The target is the translation elongation factor EFTu-like domain-containing protein from Candidatus Kerfeldbacteria, possibly a single domain of it.

Target sequence: MGIQGGNLEDFRGKVIKVFNHIRCVGIEVKKGTLNKGDILMFVKDGSLSLRNPKVYKYTQRIDSIEIDHQPVDKVEKRQRCGVKINIPIPGTLPPNGAVVTRVPAG

Starting nanobody, numbered sequentially along the chain: EVQLVESGGGQVETGGSLRLSCQASGSLSRYHYLAWFRQRPGKEREFVATIYIESGSTTYGSSVKGRFTISRDNAKSTVYLQMNSLKPEDTAVYYCYANWKYGPSWGQGTQVTVSS

Backbone model:
Amino acid sequence: MGIQGGNLEDFRGKVIKVFNHIRCVGIEVKKGTLNKGDILMFVKDGSLSLRNPKVYKYTQRIDSIEIDHQPVDKVEKRQRCGVKINIPIPGTLPPNGAVVTRVPAG
Amino acid sequence: EVQLVESGGGQVETGGSLRLSCQASGSLSRYHYLAWFRQRPGKEREFVATIYIESGSTTYGSSVKGRFTISRDNAKSTVYLQMNSLKPEDTAVYYCYANWKYGPSWGQGTQVTVSS
Repeated sequence: MGIQGGNLEDFRGKVIKVFNHIRCVGIEVKKGTLNKGDILMFVKDGSLSLRNPKVYKYTQRIDSIEIDHQPVDKVEKRQRCGVKINIPIPGTLPPNGAVVTRVPAG
Repeated sequence: EVQLVESGGGQVETGGSLRLSCQASGSLSRYHYLAWFRQRPGKEREFVATIYIESGSTTYGSSVKGRFTISRDNAKSTVYLQMNSLKPEDTAVYYCYANWKYGPSWGQGTQVTVSS
């Protein structure tokens, strides 16, 4: 656990549901905590063939988080939450199964 | 810190062609994807085209599919938008957009004017 000095690299989540109409994804927290204001990177690897790798990558600051349609400031391990995805490209929400990590403040 | 610098805008007749460039700071491998958006007079900014850097996969807005092509030159750290068969409704400010490790970044825009 390396939380001294404010760099928390140990967060991990997983996209468990995609809500295309409201442009949100459901995330289950697997490790650590998710906090309002975190910068999250969404990664989904496709086939591991070197000839045809498919990788989804997207990064966004998370400004609002909901559990059961109620706004919250943080999400604990084993909880599930919804977050709004602000990517401006149609049809490109993080896919189901994407791994979610926190990007340290730059 | 990302710098995206668009160039290649200008005035062209209906049916003509233009090629826009977006030079991105650092290697293109820094970015998840780059894209072009445009803002037509009196309209909201709309998606034009995107290219995912690792895979080379591309996607286009329906109004430009078949006429515009997004491409890249890794050595020059540059993404291009080839615009063919231009119409007056393509008149807009065109913006380069990138998503990278720390989130989104926008260029300053370049004007394209298509005259009748």

Everything said here about structures and binding comes from computation rather than measurement.

## Tryptophan 100

What happens if the binder's CDR3 loop takes the swap W100N? The variant ranks far lower, with no reliable placement on the target. W100 hydrogen-bonds to the target's T59 through its backbone, which asparagine could also do, so the contacts leave this unexplained. The large ring may help shape the loop. The starting design remains the template for further swaps.

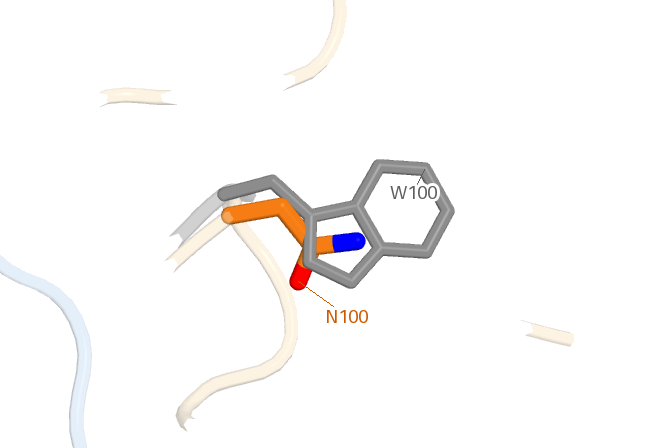
W100N, with no target residue close enough to draw; close-ups show old side chains in gray, new ones in orange and target residues in blue. The close-ups each come from a single predicted structure, whose polar contacts are dashed; only those that persist from model to model count as bonds in the text.

## Two CDR3 positions

How do N99T and Y102W fare together? They come out far behind in the prediction. In the template, N99 lies against the target's Y58 and hydrogen-bonds to the T59 backbone, while Y102 rests on the target's V103 and G106. The variant has no dependable binding mode, and either the shorter threonine or the bulkier tryptophan could be responsible.

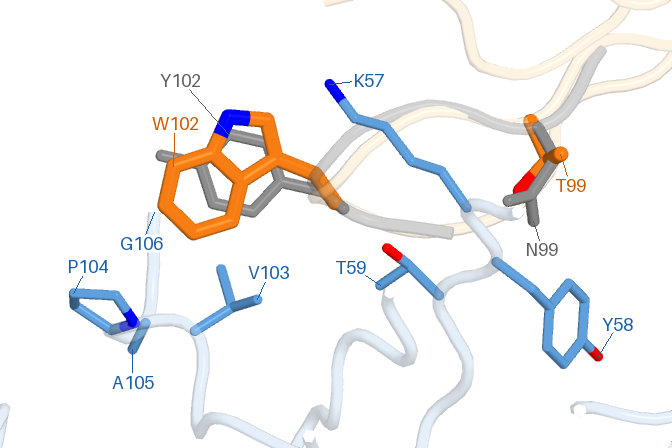
N99T and Y102W laid onto the template's pose, near target K57 to T59 and V103 to G106.

## CDR1 with CDR3

And H32Y, in CDR1, with Y102Q? This pair is predicted to impair binding severely. Y32 keeps the histidine's hydrogen bond to the target's T59 but loses M41, and Q102 only grazes the patch the tyrosine covered. New contacts form with target P53 and P88, but the binder's Y33 leaves I87, E54 loses its salt bridge to K57, and W100 its bond to T59. The interface seems to shift, though neither swap can be singled out.

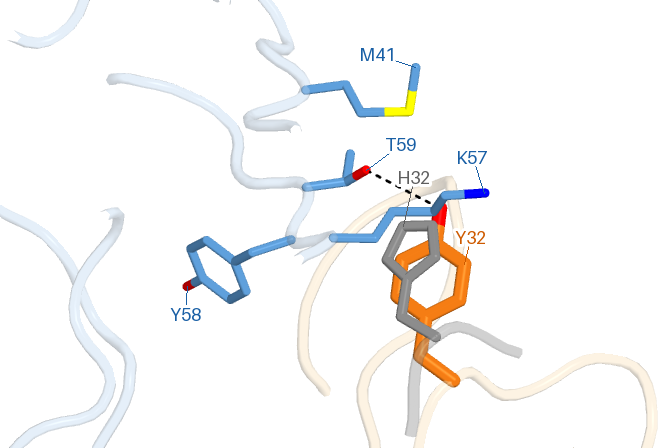
H32Y beside target M41, K57, Y58 and T59.

## Histidine 32

What does H32F do alone? It ranks lower than the template. Phenylalanine still sits against the target's M41, K57 and Y58, but without ring nitrogens it cannot hydrogen-bond to T59. The binder's Y33 also slips off target I87. Packing alone apparently does not replace a polar ring here.

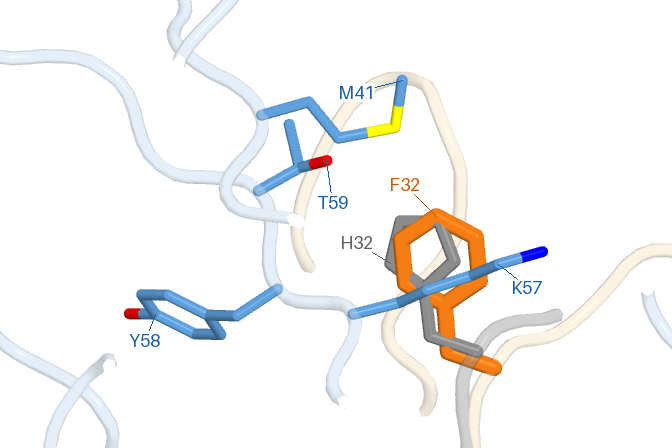
H32F among target M41, K57, Y58 and T59.

## CDR2 with CDR3

Now consider E54Y, in CDR2, with N99I: where do they rank? Far below the template, and no trustworthy complex emerges. Tyrosine cannot form the glutamate's salt bridge with the target's K57, and isoleucine has no polar side chain to offer the T59 backbone. This variant alone cannot tell us which matters more.

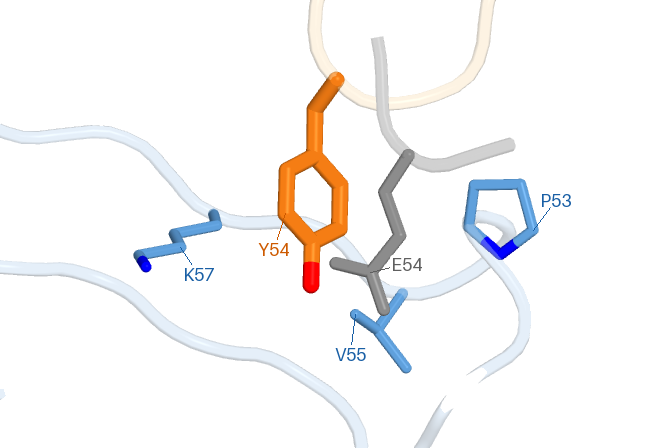
E54Y near target P53, V55 and K57.

## Lysine 101

What about K101L, in CDR3? It comes out ahead in the prediction and becomes the template. Leucine keeps the backbone hydrogen bond to the target's T59 and the contact with V103, while giving up M41. The lysine had no salt bridge here, so an uncharged side chain plausibly suits this nonpolar spot better.

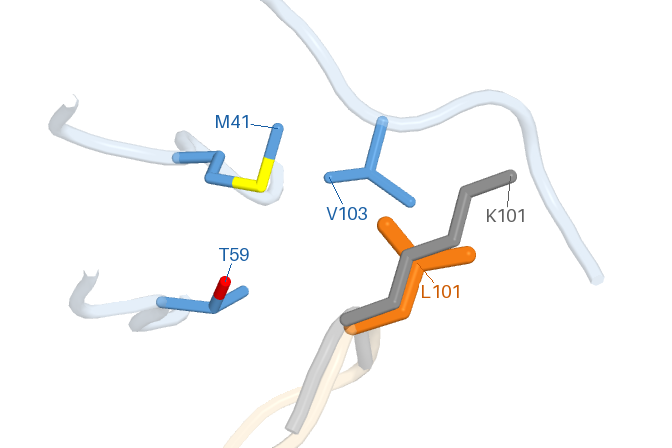
K101L beside target M41, T59 and V103.

## Positions 52 and 101

How does the new template respond to Y52L, in CDR2, plus L101V? The variant underperforms in silico. V101 retains the leucine's contacts with target T59 and V103. Position 52, which only brushed target V55 and Y56, now brushes V55 alone. Both side chains shrink, but such similar contacts do not explain the drop.

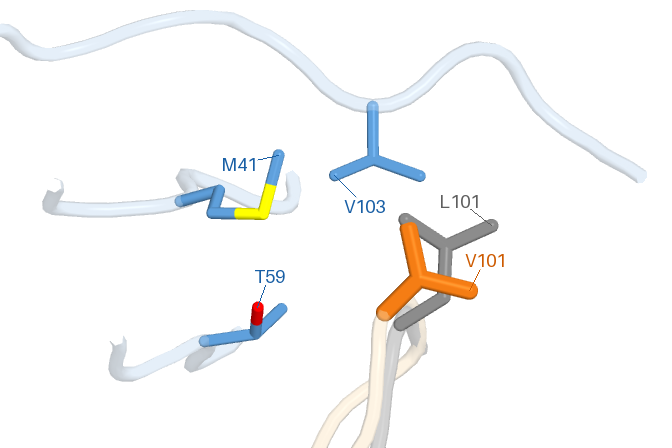
L101V beside target M41, T59 and V103.

## Positions 54 and 103

What follows from E54R together with G103H, in CDR3? They are predicted to destabilize the complex greatly, leaving its arrangement uncertain. Arginine would put a positive charge by the target's K57, where glutamate had a salt bridge. Histidine adds bulk where the binder's glycine just skims target T59. Repulsion, crowding or both could be at work.

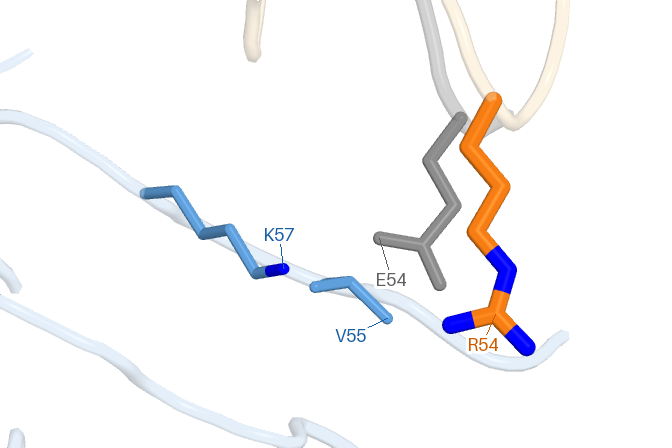
E54R laid onto the template's pose, near target V55 and K57.

## Positions 32 and 102

Can H32Q and Y102K stand in for two rings? The variant ranks much lower and finds no convincing fit. H32 lay against target M41, K57 and Y58 while bonding to T59, and Y102 covered target V103 and G106. Flexible polar chains may replace those flat surfaces poorly, although their separate effects are unknown.

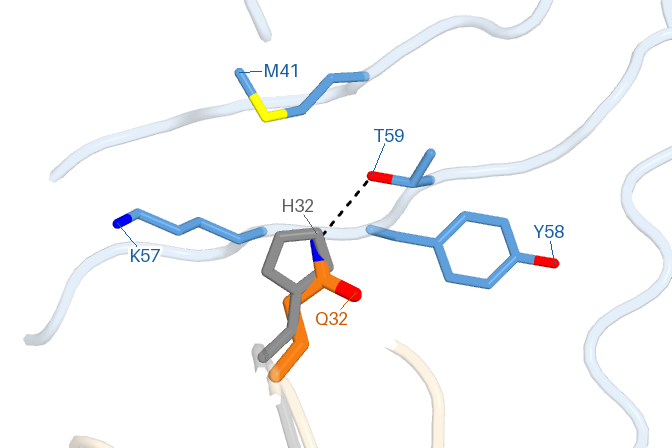
H32Q near target M41, K57, Y58 and T59.

## Aspartate at 100

Where does W100D leave us? Behind the template in the prediction. The backbone bond to target T59 survives, and the binder's L101 even gains contact with M41, so the interface offers no explanation. With asparagine also ranking lower, we can infer that tryptophan contributes indirectly, perhaps by supporting CDR3.

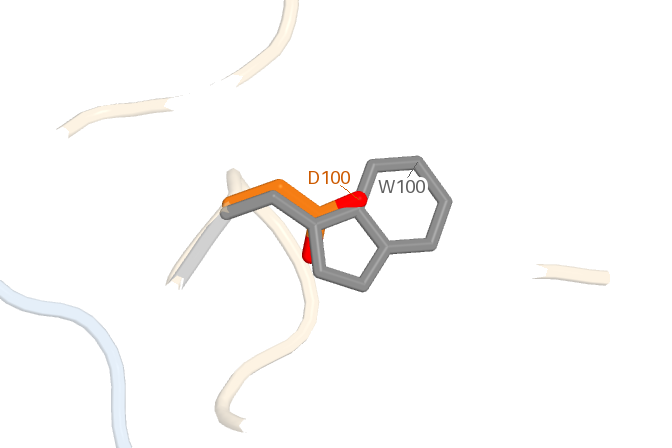
W100D, with no target residue near enough to draw.

## Phenylalanine at 32

Does H32F behave differently now that leucine occupies 101? It again underperforms in silico. The ring keeps its packing and loses the hydrogen bond to target T59. This time the binder's Y33 also parts from Y58, E54 from V55, and W100 from its bond to T59. Histidine may help hold neighboring contacts in register.

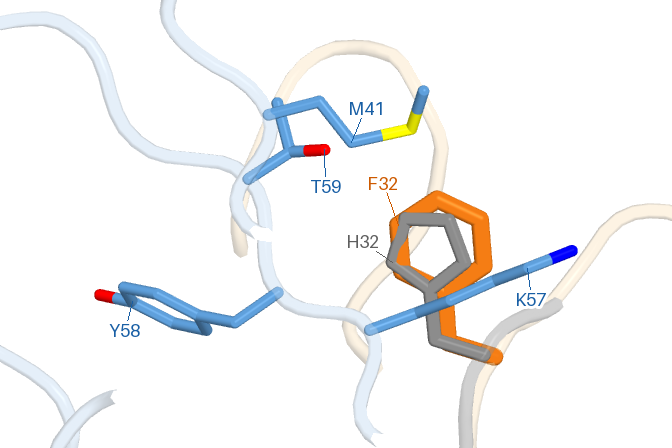
H32F against target M41, K57, Y58 and T59.

## Neighbors in CDR1

Suppose H32F is joined by Y33Q: what then? The pair is predicted to impair binding. F32 again lacks the bond to target T59. Where Y33 spanned target Y58, I87 and I89, glutamine reaches only I89. The binder's Y97 and W106 gain contacts with I89 and P88, but E54 loses V55 and its salt bridge, and W100 its bond to T59. Since H32F ranks lower by itself, glutamine's share is unclear.

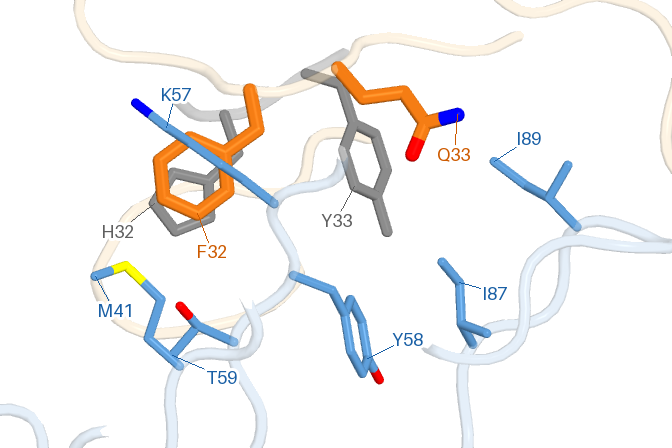
H32F and Y33Q with target M41, K57 to T59, I87 and I89.

## Neighbors in CDR3

What is the effect of L101T with Y102V? The variant falls far behind in the prediction, with no credible docked structure. L101 and Y102 both lean on the target's V103, and the smaller replacements may leave it poorly covered. Both also branch close to the backbone, which could disturb the bond from position 101 to target T59.

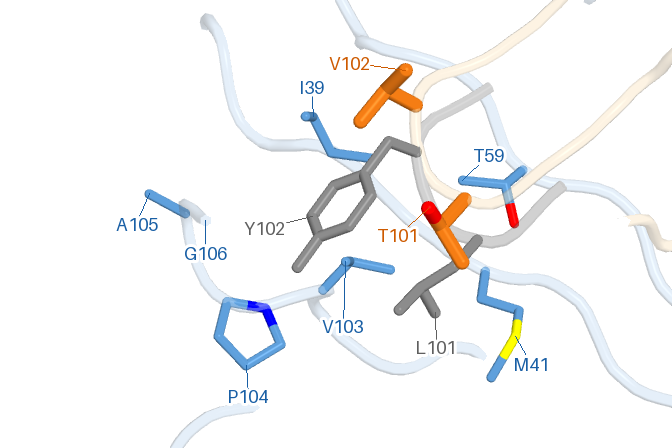
L101T and Y102V near target I39, M41, T59 and V103 to G106.

## Glycine 103

How does G103I fare on its own? It ranks far lower, and the binder cannot be placed with confidence. The glycine hardly meets target T59, so there is little contact to lose. More likely the loop needs its small size or backbone freedom, which would also fit the earlier variant containing G103H.

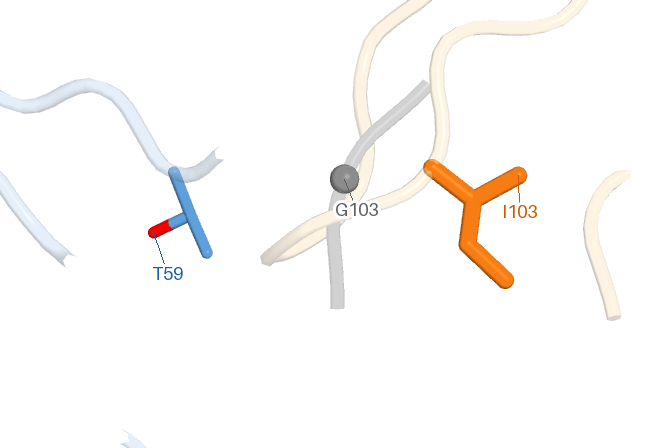
G103I near target T59.

## Positions 50 and 101

What if T50L, in CDR2, accompanies L101V? The combination is predicted to destabilize the complex. L50 touches target I89 as threonine did. V101 stays on V103 but loses its backbone bond to T59, and the binder's E54 leaves V55. Both variants containing L101V rank lower, casting suspicion on valine, but it is never tested alone.

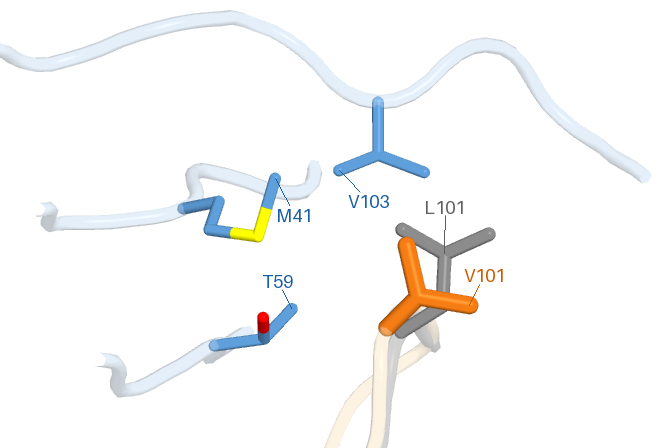
L101V with target M41, T59 and V103.

## Positions 33 and 54

How do Y33F and E54Y compare with the template? They outperform it in silico, and both are carried forward. F33 keeps target Y58, I87 and I89 without the hydroxyl, which may suit this largely nonpolar patch. Y54 stays on V55 and gives up the salt bridge to K57. Credit cannot be divided, but that bridge looks dispensable, pointing to N99I as the likelier trouble in the earlier pairing with E54Y.

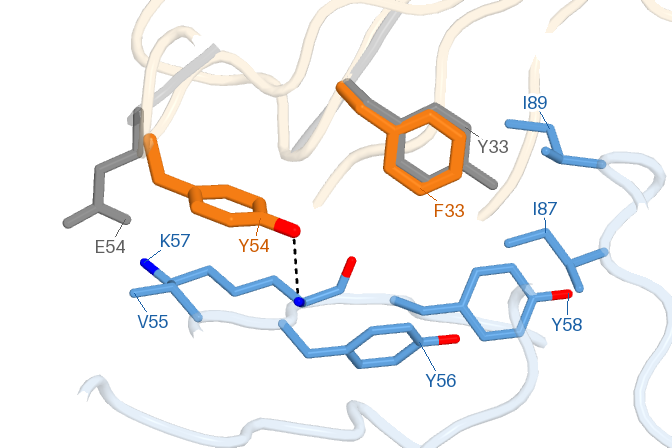
Y33F and E54Y with target V55 to Y58, I87 and I89.

## Positions 50 and 104

What do T50V and P104E, in CDR3, bring? Together they are predicted to improve binding, and both are kept. Valine resembles threonine in shape but has a methyl in place of the hydroxyl, a plausible match for target I89, which it still touches. Position 104 trades a glancing contact with target T59 for one with P88. Either swap could supply the gain.

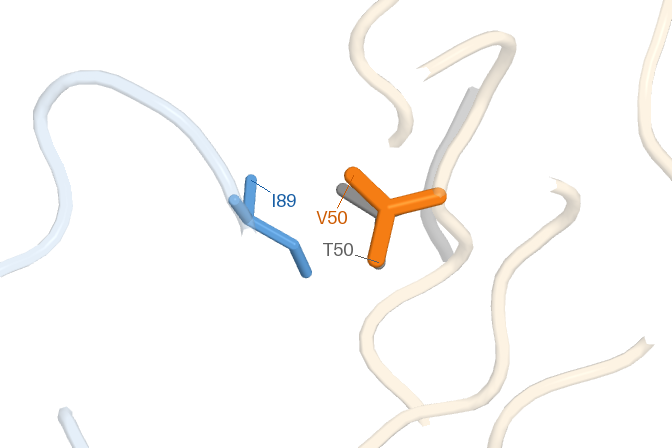
T50V against target I89.

## What the target wants

The best design carries Y33F, T50V, E54Y, K101L and P104E. It ranks far higher than the start, with a confidently predicted interface.

Its sequence: EVQLVESGGGQVETGGSLRLSCQASGSLSRYHFLAWFRQRPGKEREFVAVIYIYSGSTTYGSSVKGRFTISRDNAKSTVYLQMNSLKPEDTAVYYCYANWLYGESWGQGTQVTVSS

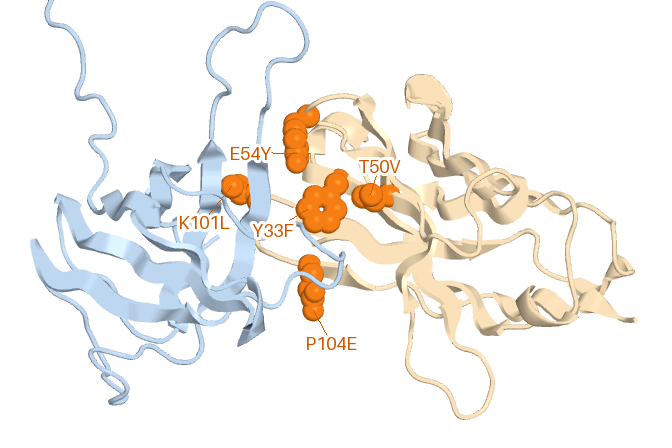
The final complex, with the target pale blue, the binder pale orange and side chains that differ from the start as orange spheres.

Along the target's strand from K57 to T59, the predictions favor hydrogen bonding: T59 pairs with the binder's H32 and N99 and the backbones of W100 and L101. Keep a polar ring at 32, tryptophan at 100 and glycine at 103. N99 and Y102 also look worth keeping, though each was changed only alongside another swap.

Elsewhere they favor nonpolar and aromatic surfaces. The binder's F33, V50 and Y97, with framework F37 and F47, cover the target's I87 to P90 loop. L101 and Y102 cover target V103, and Y54 lies along V55 to K57 without needing a salt bridge.

The predictions argue against phenylalanine at binder position 32, small polar residues at 100 and bulk at 103. More tentatively, they disfavor shrinking 101, replacing 99 or 102, and placing a positive charge at 54.